# Designing a minibinder for a Bilophila wadsworthia muramidase

The target is the pesticin C-terminus-like muramidase from Bilophila wadsworthia.

Target sequence: MAIAMEFIRNFLKKWETRQLIGYIPCEKRNYRGAPGEGFEPIGQSGVTIATGLDLGQQTRGSLIRYGIVGTLFEKLSPYLEKTRYRAIDALRERTLAVTDEECTLIDDLVHADYVRQA

Starting binder sequence: MTIEEIKARLREIADNADGYLDEETSEEVISLAREMLDQLLNTGNKERIDSAEEFVELLEANQ

Computed backbone of the complex, before any changes:
């Protein structure tokens, strides 16, 4: 018997479904910018958008390398390199929302870059 | 490892795999899934715990 890589892909897809509203993975439930306290970020998480893109792990340089420009770049900029409670502060100050078209673009550009570098 | 680091490693494995995992990689995946479940049990997040338990059970049934 052997483990199919498809089992892993299906599990990750279930957890990292396509998201139009930015969120931070936290203990118990994710933080999406609501007022309140008691959110504890999981690990070194930042604000996540689209299909699992963690902006806390991204820089202006990486976004430019992906080809993310214009208003989308400006939308994502406030969250770059911010993790844990710094990400919470940024998301509390400004909710992140992308359109369906922007989400698809992010996914396509990040995937193309990953394949090119693999 | 943190949960996010575990997810990143699982994604890397899935992206580099070709159909089925070899024995060494399968053992790593099961170990990562168990560690993730252990950390989730401390959170009380039932939905995530149930999802991780199902994943571990699927992996172990196919080991």
């Amino acid at each position: 018997m052997a483990i199919a890589m498809e089992f892993i892909r299906n599990f990750l897809k279930k957890w990292e479904t396509r998201q139009l509203i930015g969120y931070i993975p936290c203990e118990k439930r994710n933080y999406r910018g609501a007022p309140g306290e008691g959110f504890e970020p999981i690990g070194q998480s930042g604000v996540t958008i689209a299909t699992g893109l963690d902006l806390g792990q991204q820089t202006r340089g990486s976004l430019i390398r992906y080809g993310i420009v214009g208003t989308l770049f400006e939308k994502l900029s406030p969250y770059l390199e911010k993790t844990r409670y710094r990400a919470i502060d940024a998301l509390r100050e400004r909710t992140l929302a992308v359109t369906d078209e922007e989400c698809t673009l992010i996914d396509d550009l990040v995937h193309a870059d990953y394949v090119r570098q693999a | 490892m943190t949960i996010e680091e575990i997810k990143a490693r699982l994604r890397e494995i899935a992206d580099n795999a070709d159909g089925y995992l070899d024995e060494e990689t399968s053992e790593e995946v099961i170990s990562l899934a168990r560690e993730m479940l252990d950390q989730l049990l401390n959170t009380g997040n039932k939905e995530r715990i149930d999802s991780a338990e199902e994943f571990v059970e699927l992996l172990e049934a196919n080991q």

All structures and outcomes here are computed predictions, with no experimental check.

Design 1. L21M/T43L/R48Y changed a loop, helix 2 and helix 3 of the starting binder, which had no reliable placement on the target. With these mutations in place, predicted binding was far stronger, and this design became the incumbent. M21 lay against the target's I3, M5 and I8, with a backbone hydrogen bond to I3. L43 met the target's L53 and V110 and bonded to D54, backbone to backbone. Y48 rested on the target's W15, T17 and G52 and hydrogen-bonded to the E16 backbone. Added hydrophobic contact probably helped, though no single mutation could be credited.

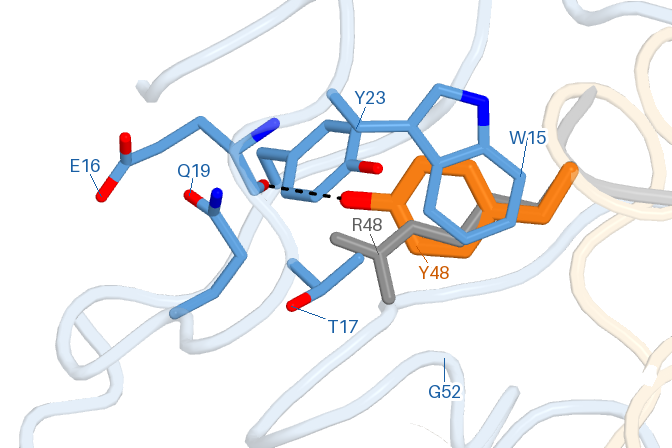
R48Y near target W15, E16, T17 and G52, with the old side chain gray, the new one orange and target residues blue. Here and below, any dashes link polar atoms that lie close in one sampled model; the discussion ignores those that don't recur across predictions.

Design 2. A17Y/L43H replaced a loop alanine, whose backbone hydrogen-bonded to the target's R9, and the leucine beside the target's L53 and V110. The change seemed to hurt predicted binding badly. The model could no longer place the binder with confidence. Polar histidine may have suited that greasy patch poorly, or tyrosine may have crowded the loop.

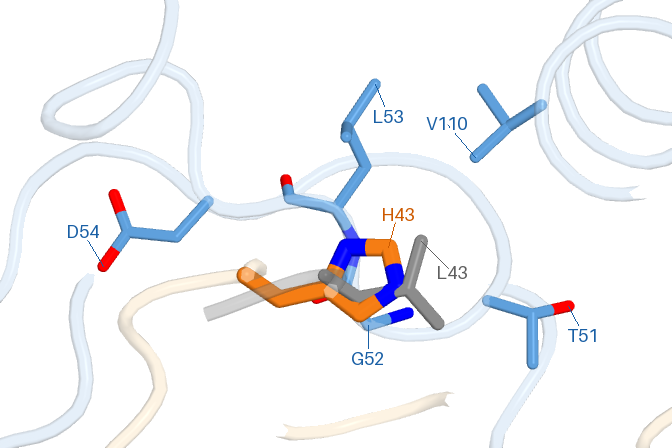
L43H overlaid on the incumbent's pose, near target G52, L53, D54 and V110.

Design 3. M21V/Y48L shrank the side chains touching the target's I3, M5 and I8 and its W15, T17 and G52. The modelled grip tightened, and both mutations were carried forward. V21 kept only the target's I3, backbone bond included, and L48 kept W15 and T17. Elsewhere, binder S26 reached the target's I3 and binder L43 reached G52, while other contacts disappeared. Smaller side chains may have let the binder settle better, but the contacts alone did not explain the gain.

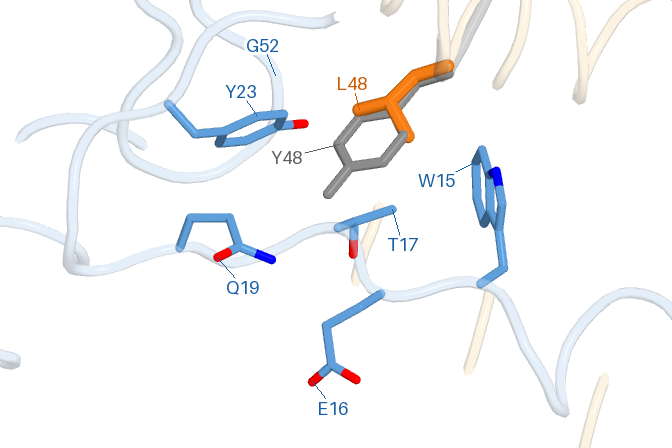
Y48L beside target W15, E16, T17 and G52.

Design 4. E4F/L10E altered helix 1, where E4 hydrogen-bonded to the target's T17 and L10 only grazed its I8 and L12. Predicted affinity stood far below the incumbent's. F4 lay against the target's R18, T51 and D107, and E10 against L12. The T17 bond was gone, as were backbone bonds from the binder's ends to the target's H111 and A2. A ring in polar surroundings and a charge beside leucine were both plausibly poor matches.

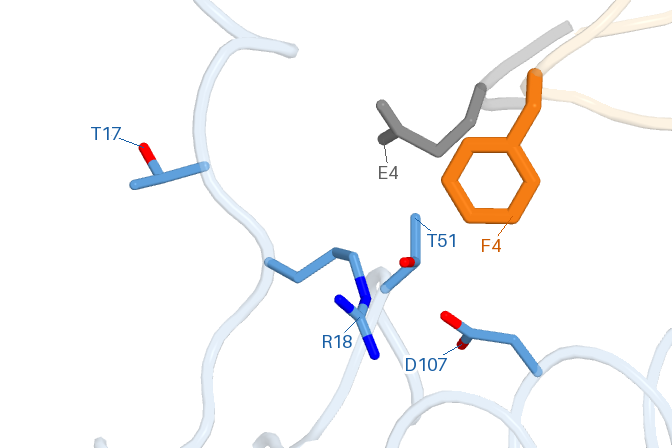
E4F among target T17, R18, T51 and D107.

Design 5. In E4K/K7A/L59K, the original E4 and K7 both hydrogen-bonded to the target's T17. K7 also lay along the target's L12 and W15 and bonded to the W15 backbone, while L59 in helix 3 touched the target's I3. Carrying these mutations, the modelled complex appeared far less stable. No dependable pose emerged. Alanine lacks lysine's reach and amine, but reversing the charge at 4 or adding one at 59 could also have been responsible.

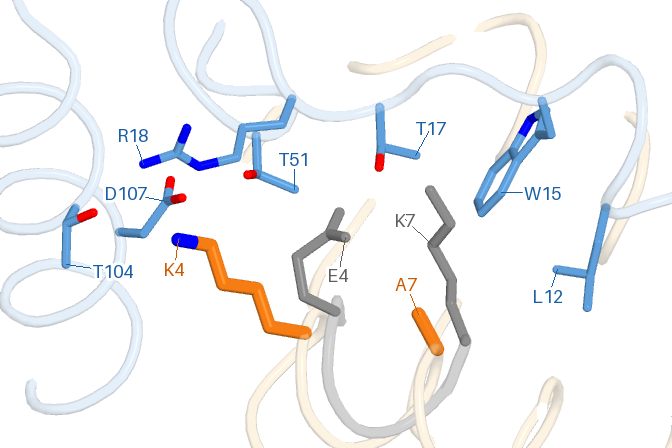
K7A and E4K overlaid on the incumbent's pose, near target L12, W15 and T17.

Design 6. Y20V/V21L changed neighboring loop residues, with Y20 touching the target's A2 and A4 and V21 holding its I3. Predicted binding improved, making this the incumbent. V20 touched only the target's A4, while L21, the starting residue restored, kept both the contact and the backbone bond with I3. Valine favors an extended backbone, which may have suited this pairing of chains, though the contacts offered no clear explanation.

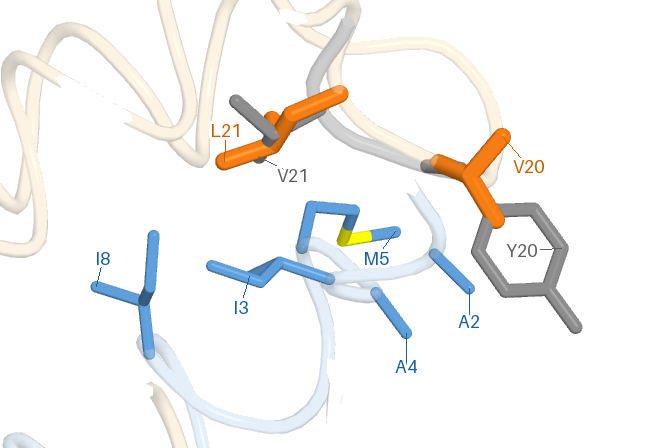
Y20V and V21L alongside target A2, I3, A4 and M5.

Design 7. L43T/L48Y replaced the leucines that touched the target's G52, L53 and V110 and its W15 and T17, respectively. With the pair in place, computed binding was much weaker than for the incumbent. The binder shifted: T43 moved to the target's E27, K28 and I42, and Y48 to W15, P25, N30 and I42. Since Y48 had been accommodated in design 1, losing the hydrophobic anchor at 43 was the likelier cause.

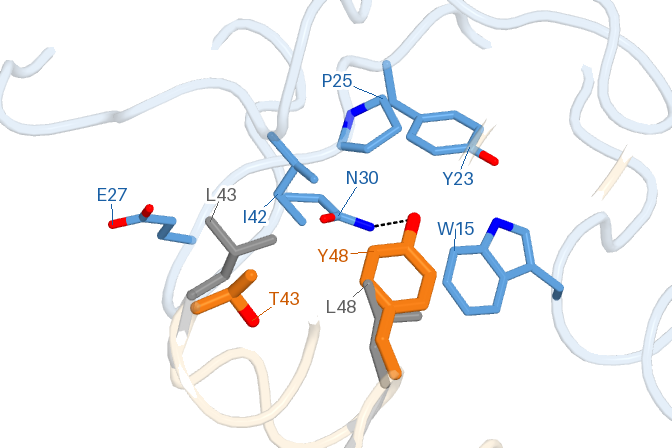
L43T and L48Y, with the old binder overlaid on the new pose, near target W15, P25, E27, N30 and I42.

Design 8. I3L/G19K/L43T changed the same leucine at 43, along with binder I3, which touched the target's T51, and G19, whose backbone paired with the target's M5. The changes seemed to do serious harm to predicted binding. The pose moved again, with L3 on the target's W15 and T43 only brushing its L20, although K19 retained the M5 bond. Threonine was perhaps too short and polar to stand in for leucine, but the other mutations could have contributed.

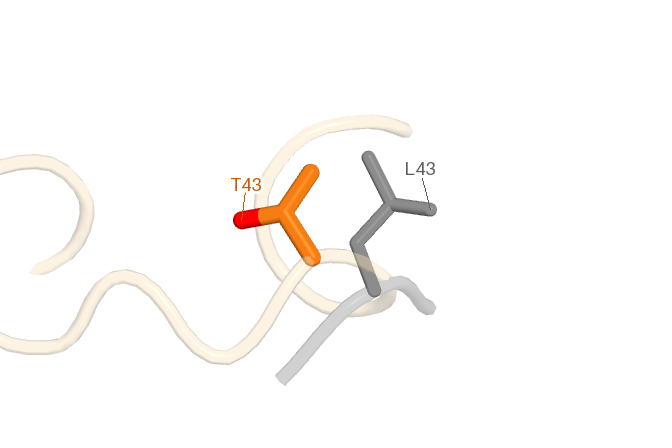
L43T with the old binder overlaid on the new pose, with no target residue near enough to draw.

Design 9. L43T/L48R returned the starting residues to the positions facing the target's L53 and V110 and its W15 and T17. The predicted grip loosened sharply. The binder had no trustworthy placement. It differed from the start only by Y20V, so that mutation was evidently insufficient without at least one of these leucines.

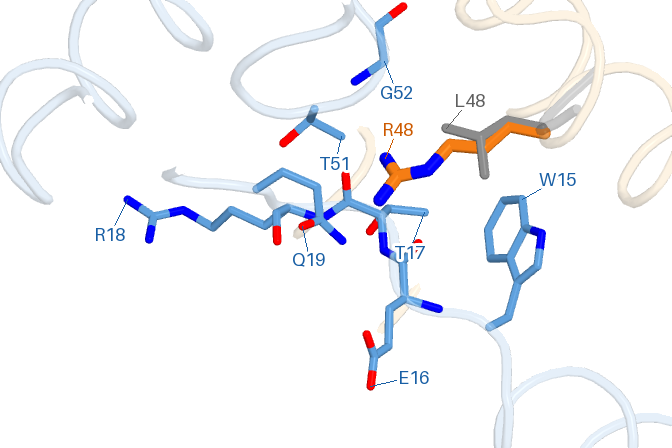
L48R overlaid on the incumbent's pose, near target W15, T17, R18 and G52.

Design 10. K7L/Q39N replaced the lysine contacting the target's L12, W15 and T17, and shortened a helix 2 glutamine resting on its Y114. Expected affinity fell well below the incumbent's. The model found no convincing arrangement. Leucine, like alanine in design 5, cannot make lysine's side-chain hydrogen bonds, which suggested that they mattered, though neither design changed K7 alone.

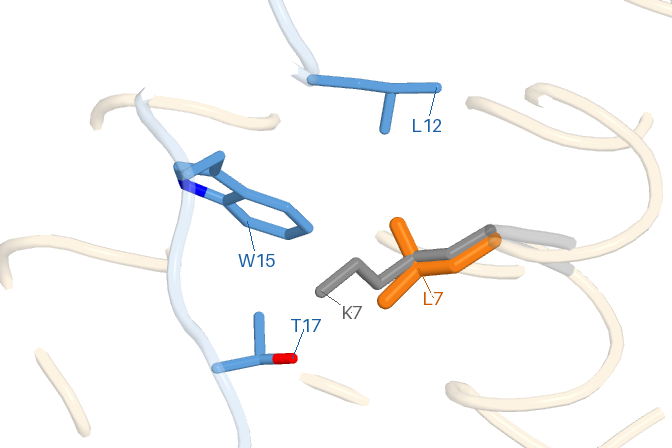
K7L overlaid on the incumbent's pose, beside target L12, W15 and T17.

Design 11. V20Q/E47D/F55H altered V20, next to the target's A4; E47, which touched its P25 and hydrogen-bonded to N30; and F55, which sat against its I8 and F11. The complex appeared much less stable in the prediction. Its geometry was left uncertain. Aspartate may have fallen short of the target's N30, while glutamine and histidine brought polarity to nonpolar contacts.

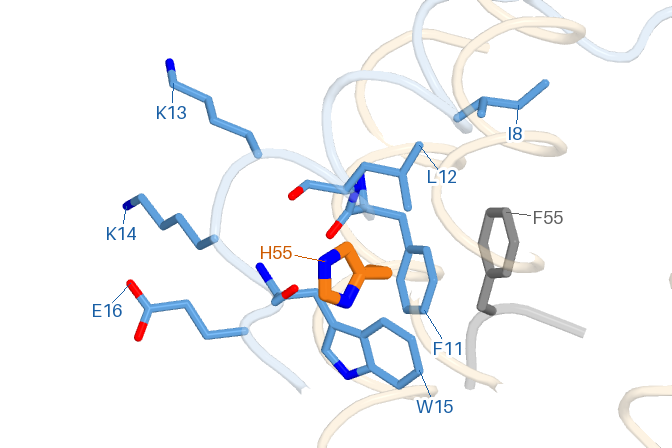
F55H overlaid on the incumbent's pose, near target I8, F11 and W15.

Design 12. I3S/E47L/F55W changed the binder residues facing the target's T51, its P25 and N30, and its I8 and F11, respectively. Modelled binding worsened greatly. No reliable pose was found. Serine offered less surface, leucine lacked glutamate's hydrogen-bonding group and tryptophan may have been too bulky, but their effects could not be separated.

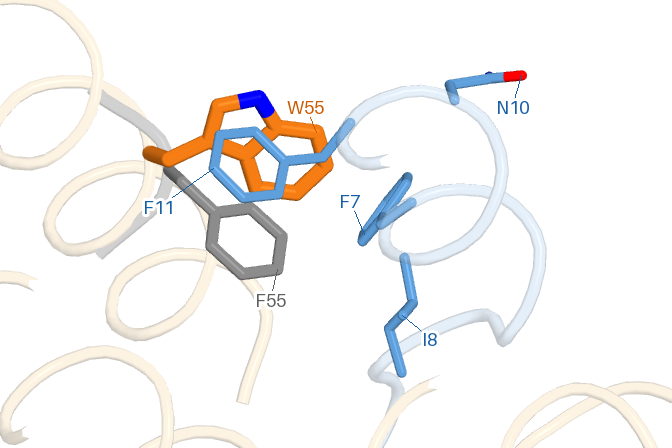
F55W overlaid on the incumbent's pose, near target F7, I8 and F11.

Design 13. E23D/M36F changed two helix 2 residues: E23 had no consistent contact with the target, while M36 nestled against its F11 and W15. With both in place, predicted binding was far weaker. D23 still made no lasting contact, and F36 kept the target's F11 but lost W15. A rigid ring may have fitted between these aromatics less well than flexible methionine, although aspartate could also have affected the helix.

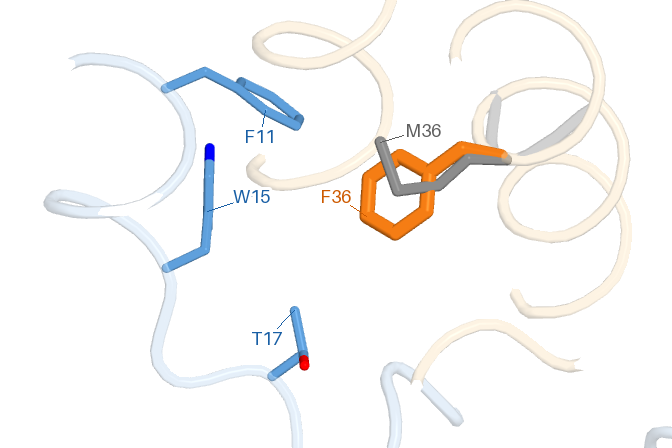
M36F beside target F11, W15 and T17.

Design 14. N45D/E47A replaced loop residue N45, which hydrogen-bonded to the target's Y23 and T48 and touched G52, and E47, the partner of the target's P25 and N30. The change seemed to hurt considerably in the model. The binder's position became uncertain. Aspartate adds a charge and loses asparagine's side-chain donor, and alanine cannot replace glutamate's bond, so this polar network was probably disrupted.

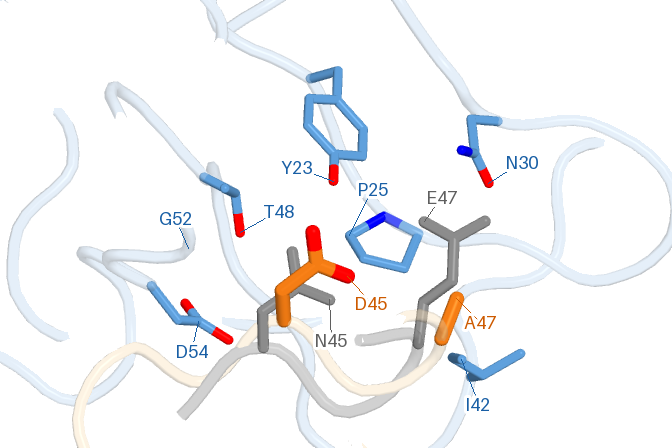
N45D and E47A overlaid on the incumbent's pose, near target Y23, P25, N30 and T48.

Design 15. S51A/A52I altered helix 3, where S51 hydrogen-bonded to the target's W15 and A52 lightly touched its F11 and W15. The computed grip loosened markedly. The model did not settle on a credible pose. Removing the hydroxyl or forcing a branched side chain into limited space might each account for that.

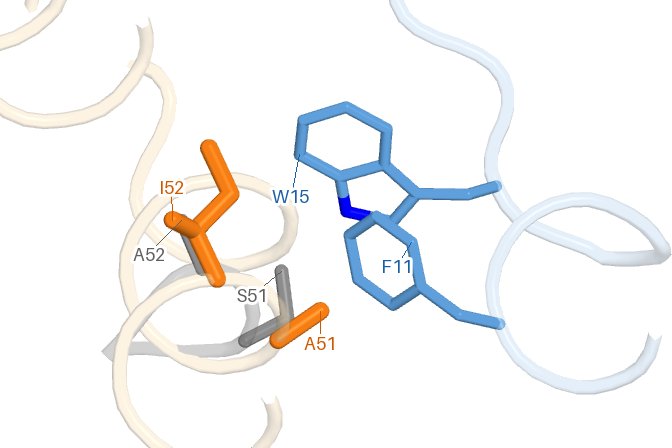
S51A and A52I overlaid on the incumbent's pose, beside target F11 and W15.

Design 16. D38E/K46R kept the charges of D38, which touched and hydrogen-bonded to the target's Y114, and K46, which lay against its I42. Predicted affinity stood about level with the incumbent's, and the incumbent stayed. E38 preserved the hydrogen bond, though not the other contact with Y114, and R46 still met I42. Similar chemistry apparently did much the same job.

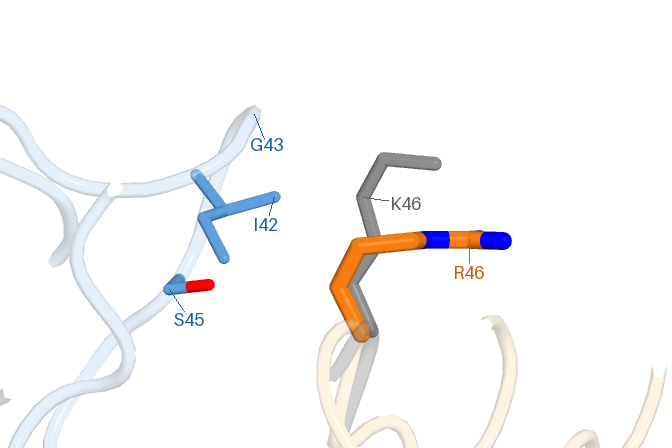
K46R near target I42, G43 and S45.

The best overall was design 6, which carried Y20V/T43L/R48L relative to the start and was predicted to bind far better, with a confidently modelled interface.

Final binder sequence: MTIEEIKARLREIADNADGVLDEETSEEVISLAREMLDQLLNLGNKELIDSAEEFVELLEANQ

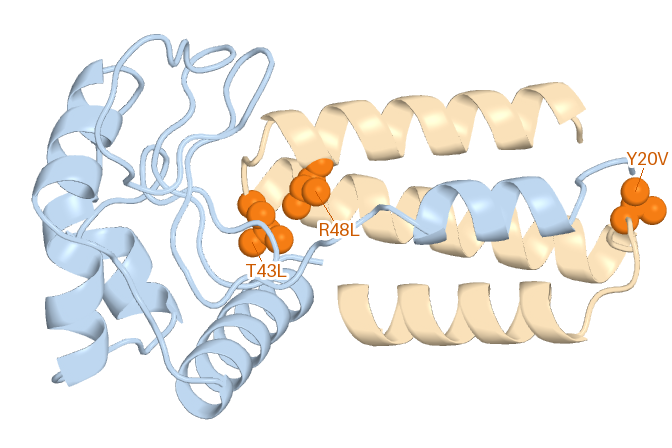
The final complex, with the target pale blue, the binder pale orange and side chains that differ from the start as orange spheres.

The predictions favored leucine at binder position 43, against the target's G52, L53 and V110, and leucine at 48, against its W15 and T17. They also favored valine and leucine at 20 and 21, in a loop whose backbone paired with the target's I3 and M5. Flexible M36 and aromatic F55 covered the target's hydrophobic patch around F11.

Around these contacts, the predictions favored keeping the binder's hydrogen-bonding side chains: E4 and K7 for the target's T17, K7 and S51 for W15, N45 for Y23 and T48, and E47 for N30. Charge-preserving swaps at 38 and 46 were tolerated. The changes to avoid were polar residues at 43, extra bulk at 36, 52 or 55, and loss of those hydrogen bonds, though each was only ever tested alongside other mutations.